# A minibinder for a helical face of a phasin domain protein

A tryptophan lies among leucine, isoleucine and phenylalanine side chains on one helical face of the target, a phasin domain-containing protein from Pseudomonadota. Charged residues border this oily patch.

Target sequence: MTDHSEARPVSDAIQSYAKRAMAVQSEFSEKLIEANQHWFEQIQIESNEAWELFRRFNSTASVAEKITALQDWAKGATARSANDATYAIETARSLGTIELNLFARKTSDVDEAIQEAA

Starting binder, 63 residues: DKYIILAYDVLERFFDNLDDLDEESFKKLFEEAYEFFKDSEEGLIIFTRLFRILYFIFKFKNQ

In silico complex, binder last:
């Protein structure tokens, strides 16, 4: 009946921290994968819009039709730029929240383990 | 509005000269166009995305 040592609370705190760190790392990785998939999709959209502009601009001699093609492209380009900024801000906020939660829990767990060991 | 007219002028100059366009001439087009777009956020957005397309076409032509 001597296997209930005083070192158990410190080991439990370390294991708890390690499990949470791994969970945060997994959540962080999932967010990064989503962001990469988003960027890849945006590259595909930009390429398609550029090709459409190129095709329309060079398929006509009409100045009015060329201006229309540019207006359509520019509207999309402006919208995509605004969406990219919003997505980047939301992604950065999400990643920052994940890190703050890990930091706050790490400090608390270490303090509890130290107190219990004393 | 005014950035559409500026972009139109850039595209006409680019495509009219594409067959003979070298890196020095492309850089000059880029620098001259920048001066007309630089004064607003909308202008810089249009400039940046437009010249990504033009640079890609320019490099692809030279493969």

All structures and outcomes here came from prediction, and none was measured in a laboratory.

The starting binder, the first working design, used helices 1 and 3. Helix 1 lay across target F54, F57, I67 and L70, with its E12 salt-bridged to target K66. Helix 3 covered the tryptophan, target W73, and its R49 paired with target E46 and D84.

## 1. Positions 29 and 53

With L to S at position 29 and I to A at position 53, predicted binding was stronger. Position 29, in helix 2, had no steady target contact either way. Binder I53 had rested on target A50 and W73, whereas the alanine met F54, and binder I46 and L54 gained contacts. The smaller residue may have let helix 3 settle closer, although binder R52 lost its salt bridge to target E46. Both changes entered the working design.

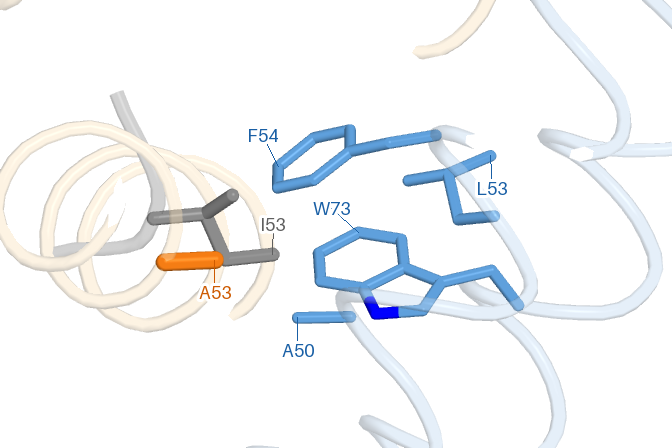
I to A at position 53 near target A50, F54 and W73, with the old side chain gray, the new one orange and target residues blue. The close-ups each come from a single predicted structure, whose polar contacts are dashed; some don't hold up in repeat predictions, and the text doesn't count them.

## 2. Positions 49 and 50

Changing R to E at position 49 and L to M at position 50 brought a large predicted loss, with no reliable placement of the binder. Both original residues had touched target W73. Glutamate would also face the acidic target E46 and D84, plausibly turning attraction into repulsion. Neither change was kept.

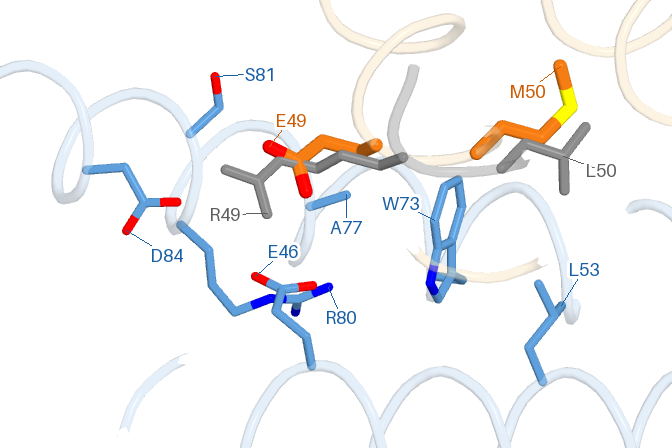
R to E at position 49 and L to M at position 50, near target E46, W73 and D84.

## 3. Positions 8 and 11

The variant with Y to T at position 8 and L to W at position 11 scored below the working design and was dropped. Threonine still reached target F57 and I67 but lost V63 and K66, probably being too short. Tryptophan found no partners beyond those of the leucine.

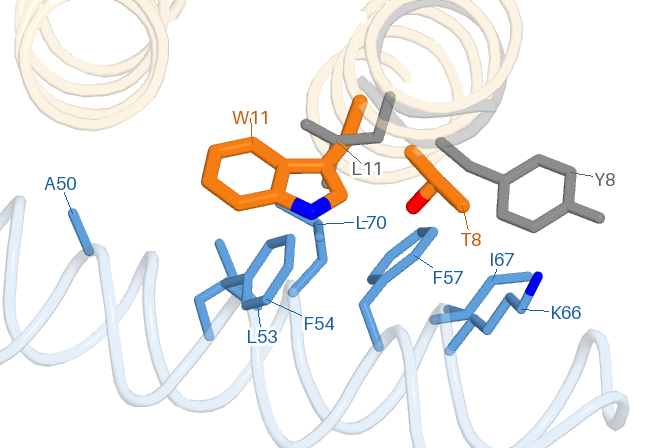
Y to T at position 8 and L to W at position 11, near target F57, I67 and L70.

## 4. Positions 7, 8, 15 and 54

Computed binding went down sharply with A to I at position 7, Y to I at position 8, F to K at position 15 and L to V at position 54. The pose became uncertain. Losing the binder rings that had flanked target F57, one of them to a charged residue, may have undermined helix 1. The working design stood.

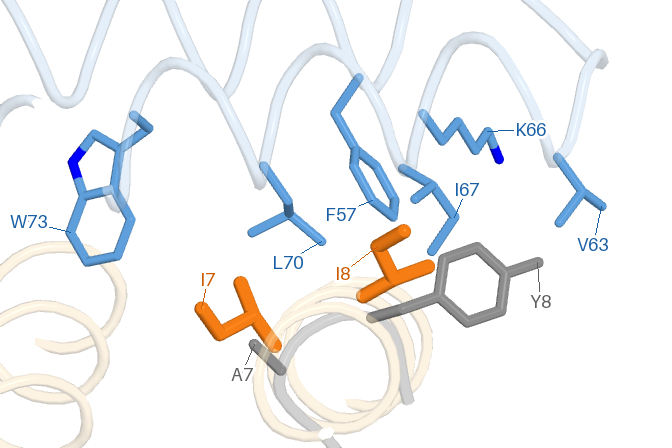
A to I at position 7 and Y to I at position 8, laid onto the earlier pose near target F57, I67 and L70.

## 5. Positions 11, 12, 45 and 53

Together, L to V at position 11, E to F at position 12, I to M at position 45 and A to I at position 53 were expected to hurt badly, and were discarded. No dependable complex emerged. Valine would reach less far toward target L53, F57 and L70, and phenylalanine could not form the salt bridge to target K66.

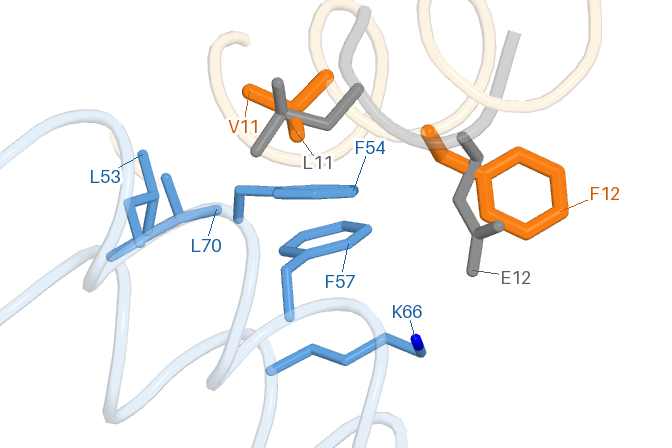
L to V at position 11 and E to F at position 12, near target F57, K66 and L70.

## 6. Positions 8, 49, 50 and 53

Y to M at position 8, R to S at position 49, L to W at position 50 and A to Y at position 53 made predicted binding much weaker and the placement unclear. Serine could not replace the arginine's salt bridges, and the new rings may have crowded the space around target W73 and F54. Nothing was carried forward.

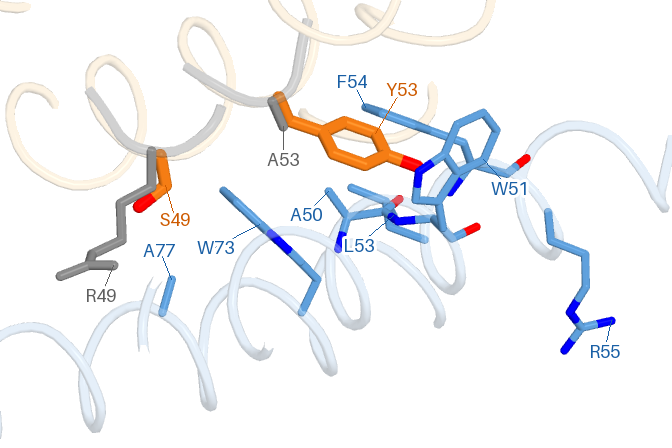
R to S at position 49 and A to Y at position 53, laid onto the earlier pose near target F54, W73 and A77.

## 7. Positions 15 and 49

A large predicted loss followed F to R at position 15 and R to Q at position 49, so both were set aside. The binder had no trustworthy pose. Arginine seemed ill-suited to target F54 and F57, where the phenylalanine had nestled, while neutral glutamine offered no charge to target E46 and D84.

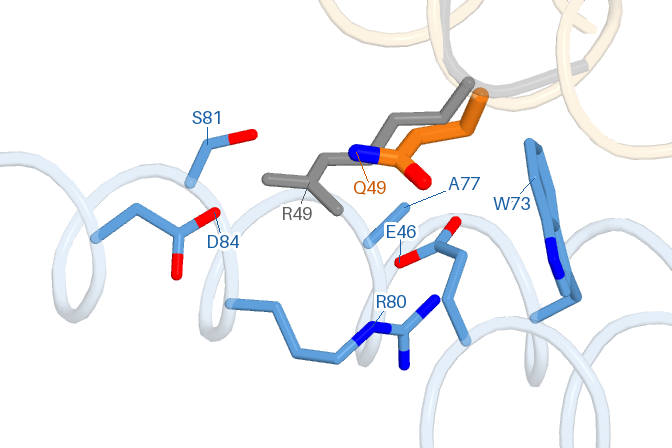
R to Q at position 49, laid onto the earlier pose near target E46, W73 and D84.

## 8. Positions 12, 46, 50 and 57

With E to K at position 12, I to Q at position 46, L to E at position 50 and I to S at position 57, the variant scored far below the working design, which stayed. Its pose was unresolved. Lysine would confront target K66 with like charge, and the other changes made polar the residues that had covered target A74, W73, W51 and F54.

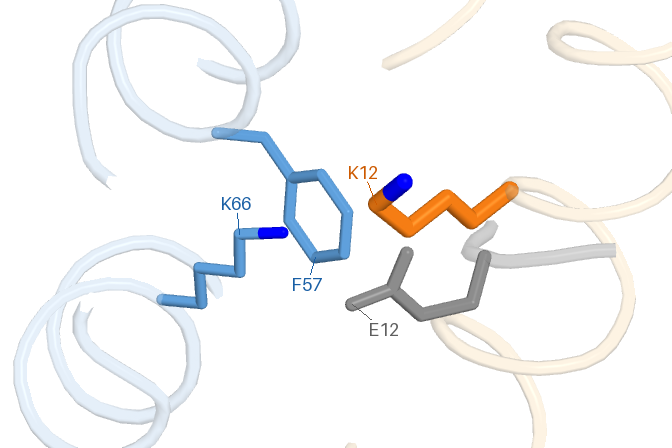
E to K at position 12, laid onto the earlier pose near target F57 and K66.

## 9. Positions 7, 12, 54 and 56

A to G at position 7, E to Y at position 12, L to Y at position 54 and F to Y at position 56 sent computed binding far down, leaving the docking in doubt. Glycine removed the methyl group against target L70 and tends to loosen helices, while tyrosine 12 gave up the charge pairing with target K66. The variant was dropped.

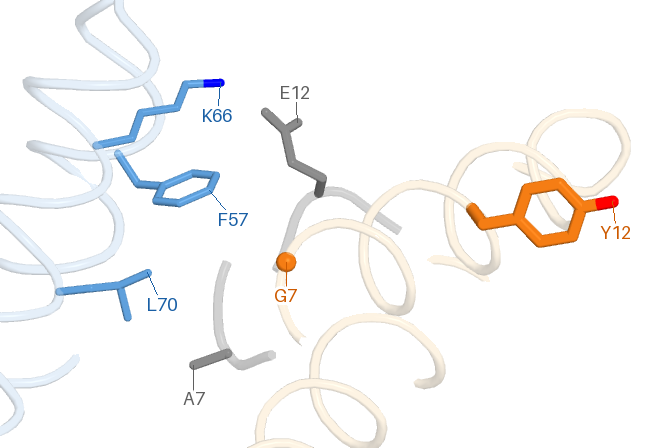
A to G at position 7 and E to Y at position 12, laid onto the earlier pose near target F57, K66 and L70.

## 10. Positions 4 and 57

Predicted binding was far weaker after I to Y at position 4 and I to N at position 57, and neither was retained. No convincing pose remained. The isoleucines had held opposite sides of the site, one at target I67, L70 and Q71, the other at W51 and F54. Added bulk or added polarity could have been responsible.

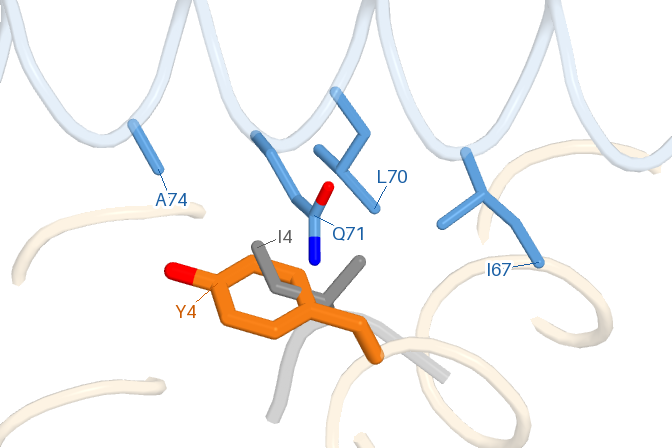
I to Y at position 4, near target I67, L70 and Q71.

## 11. Positions 7, 12, 53 and 54

Combining A to G at position 7, E to M at position 12, A to N at position 53 and L to I at position 54 was expected to hurt greatly. The binder could not be placed with confidence. Methionine could not pair with target K66, and asparagine would bring a polar group against target F54. The working design was unchanged.

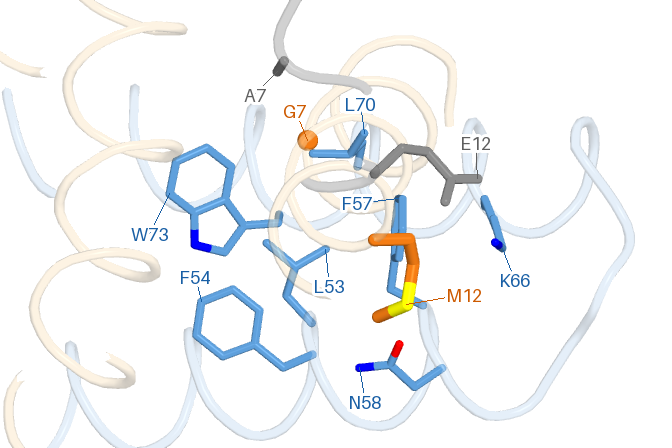
A to G at position 7 and E to M at position 12, laid onto the earlier pose near target F57, K66 and L70.

## 12. Positions 4, 8, 15 and 45

I to F at position 4, Y to F at position 8, F to I at position 15 and I to K at position 45 produced a large predicted loss and were discarded. Binder F4 kept its predecessor's partners, and F8 traded target V63 for L70. Binder I15 lost target N58, and K45 lost S81. Binder A7 and L11 both left target L70, suggesting that helix 1 had shifted.

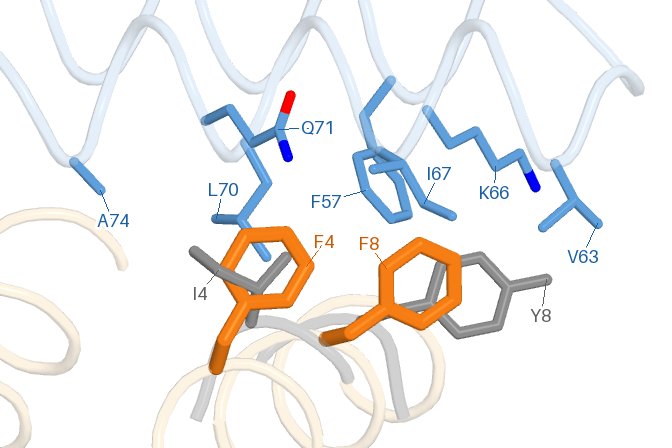
I to F at position 4 and Y to F at position 8, near target F57, I67, L70 and Q71.

## 13. Positions 8, 30, 46 and 60

Computed binding went up with Y to F at position 8, F to K at position 30, I to L at position 46 and F to R at position 60. Binder F8 kept the tyrosine's contacts, suggesting the hydroxyl was dispensable, and position 30 stayed off the interface. Binder L46 moved from target A74 to W73. Binder R60 newly reached target W51, where arginine can lie along an aromatic ring, and R49 added a hydrogen bond to the backbone of target R80. No change could be credited alone, and all four joined the working design.

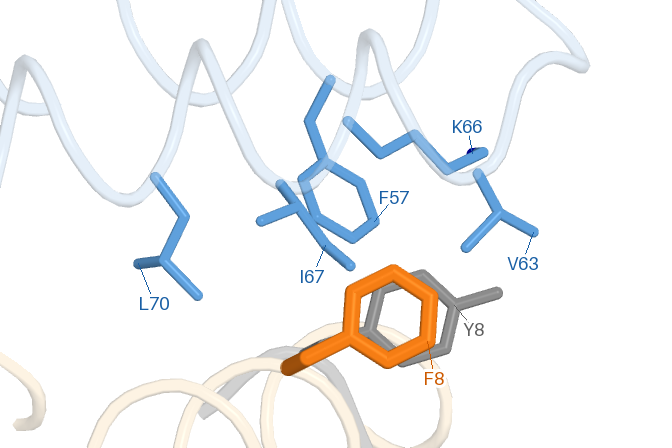
Y to F at position 8, near target F57, V63, K66 and I67.

## 14. Positions 11, 49, 56 and 60

The variant carrying L to M at position 11, R to K at position 49, F to L at position 56 and R to M at position 60 scored below the new working design and was not kept. Both methionines preserved the earlier contacts, but binder L56 lost target I43 and E46. Lysine still touched target W73 and A77 yet lost the arginine's salt bridges and hydrogen bonds, so positive charge alone seemed insufficient.

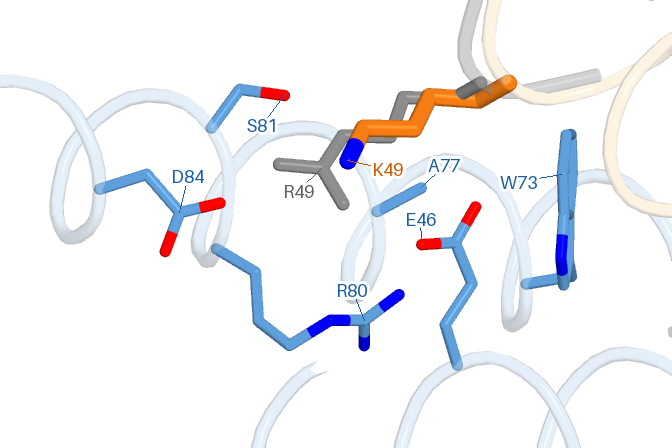
R to K at position 49, near target E46, W73, S81 and D84.

## 15. Positions 7, 11, 12 and 15

A to I at position 7, L to R at position 11, E to D at position 12 and F to H at position 15 left predicted binding much weaker, without a credible pose. Arginine would push a charge among target L53, F57 and L70, and the shorter aspartate might fall short of target K66. All were abandoned.

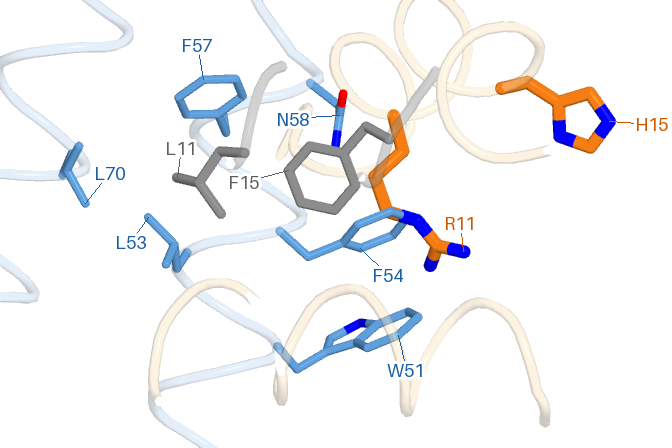
L to R at position 11 and F to H at position 15, laid onto the earlier pose near target F54, F57 and L70.

## 16. Positions 47 and 52

Computed binding was about level after F to H at position 47 and R to Q at position 52, so the working design remained. Position 47 had no steady target contact before or after. Binder Q52 let go of target E46, and R49 lost its hydrogen bond to the target R80 backbone, both apparently at little cost.

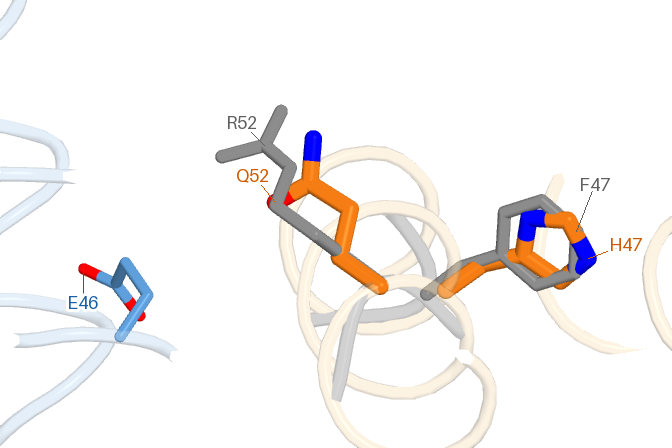
F to H at position 47 and R to Q at position 52, with target E46.

## 17. Positions 4, 12, 49 and 61

With I to F at position 4, E to Y at position 12, R to N at position 49 and K to D at position 61, the predicted loss was large and the pose unreliable. Position 61 had been off the interface. The likelier cause was removing the charges that paired with target K66, E46 and D84. None was adopted.

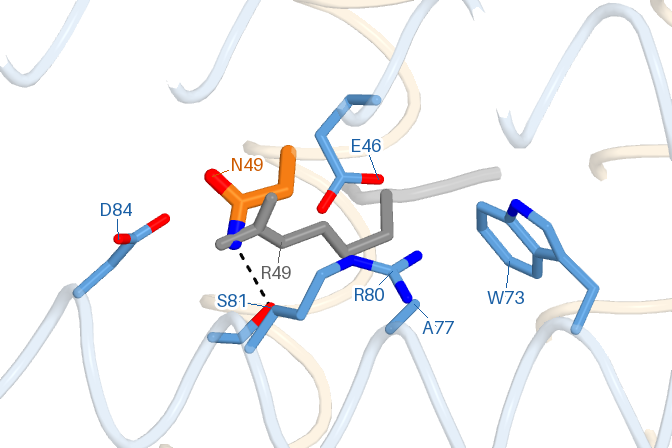
R to N at position 49, near target E46, W73 and D84.

## 18. Positions 1, 8, 53 and 57

D to Q at position 1, F to L at position 8, A to V at position 53 and I to V at position 57 were together expected to hurt, and were left behind. Position 1 stayed clear of the target, and both valines kept the earlier partners. Binder L8 lost target V63 and I67, while L11 lost target L53 and L70, hinting that the ring had helped seat helix 1.

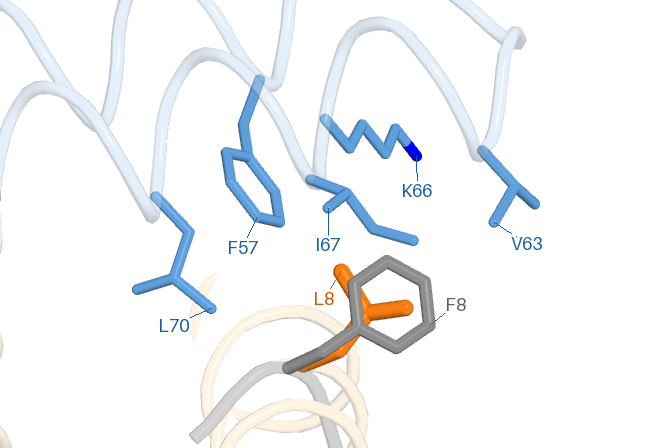
F to L at position 8, near target F57, V63, K66 and I67.

## 19. Positions 7, 15, 56 and 60

Computed binding went down steeply with A to L at position 7, F to Y at position 15, F to Y at position 56 and R to M at position 60. Binder L7 only grazed target L70 and W73, and Y15 lost target F54 and F57. Binder Y56 kept only target S47, while M60 stayed on W51. Extra bulk on helix 1 may have pried it from the aromatic patch. The variant was not kept.

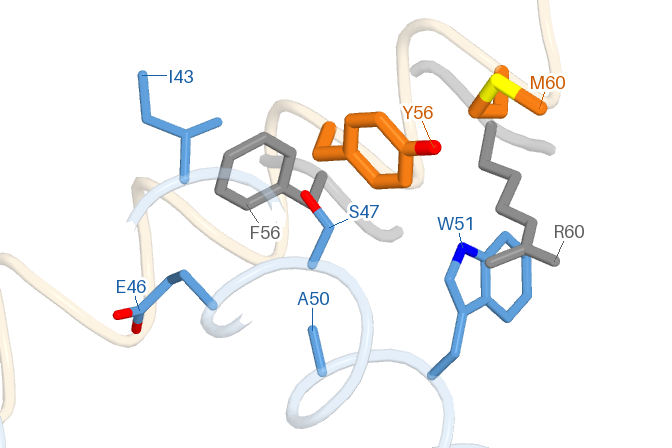
F to Y at position 56 and R to M at position 60, near target I43, S47 and W51.

## What the predictions favored

The best design was variant 13, which included the changes from variant 1. Its predicted binding was far stronger than the starting binder's, and its modelled interface was confident.

Final sequence: DKYIILAFDVLERFFDNLDDLDEESFKKSKEEAYEFFKDSEEGLILFTRLFRALYFIFKRKNQ

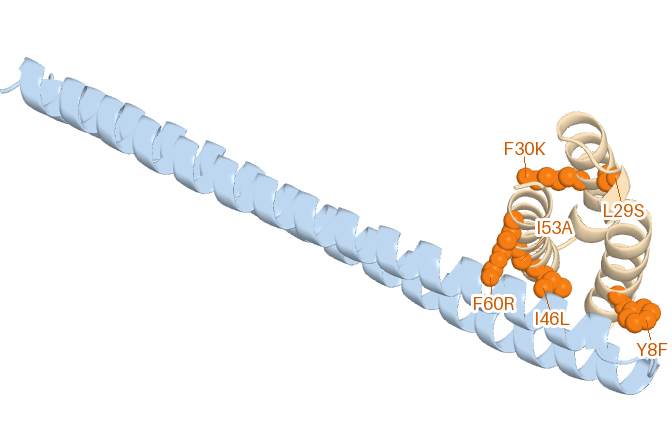
The whole final complex, with the target pale blue, the binder pale orange and side chains that differ from the start as orange spheres.

Because changes always came in groups, these preferences remain inferences. On binder helix 1, the predictions favored aromatic rings at positions 8 and 15 around target F57, with phenylalanine at both in the best design. They favored I4, a small A7 and L11 against target L70, and E12 to pair with target K66.

On binder helix 3, they favored arginine at position 49, lying over target W73 and bridging E46 and D84. Every variant replacing it scored lower, even with lysine. Around it, L46, L50 and a small A53 covered target W73, while F56, I57 and R60 extended the interface to target I43, F54 and W51. Binder positions 47 and 52 tolerated polar replacements.

The predictions argued against charged or polar residues on the oily face, extra bulk at binder positions 4, 7 and 53, shorter side chains at position 8, and giving up the salt bridges of binder E12 and R49.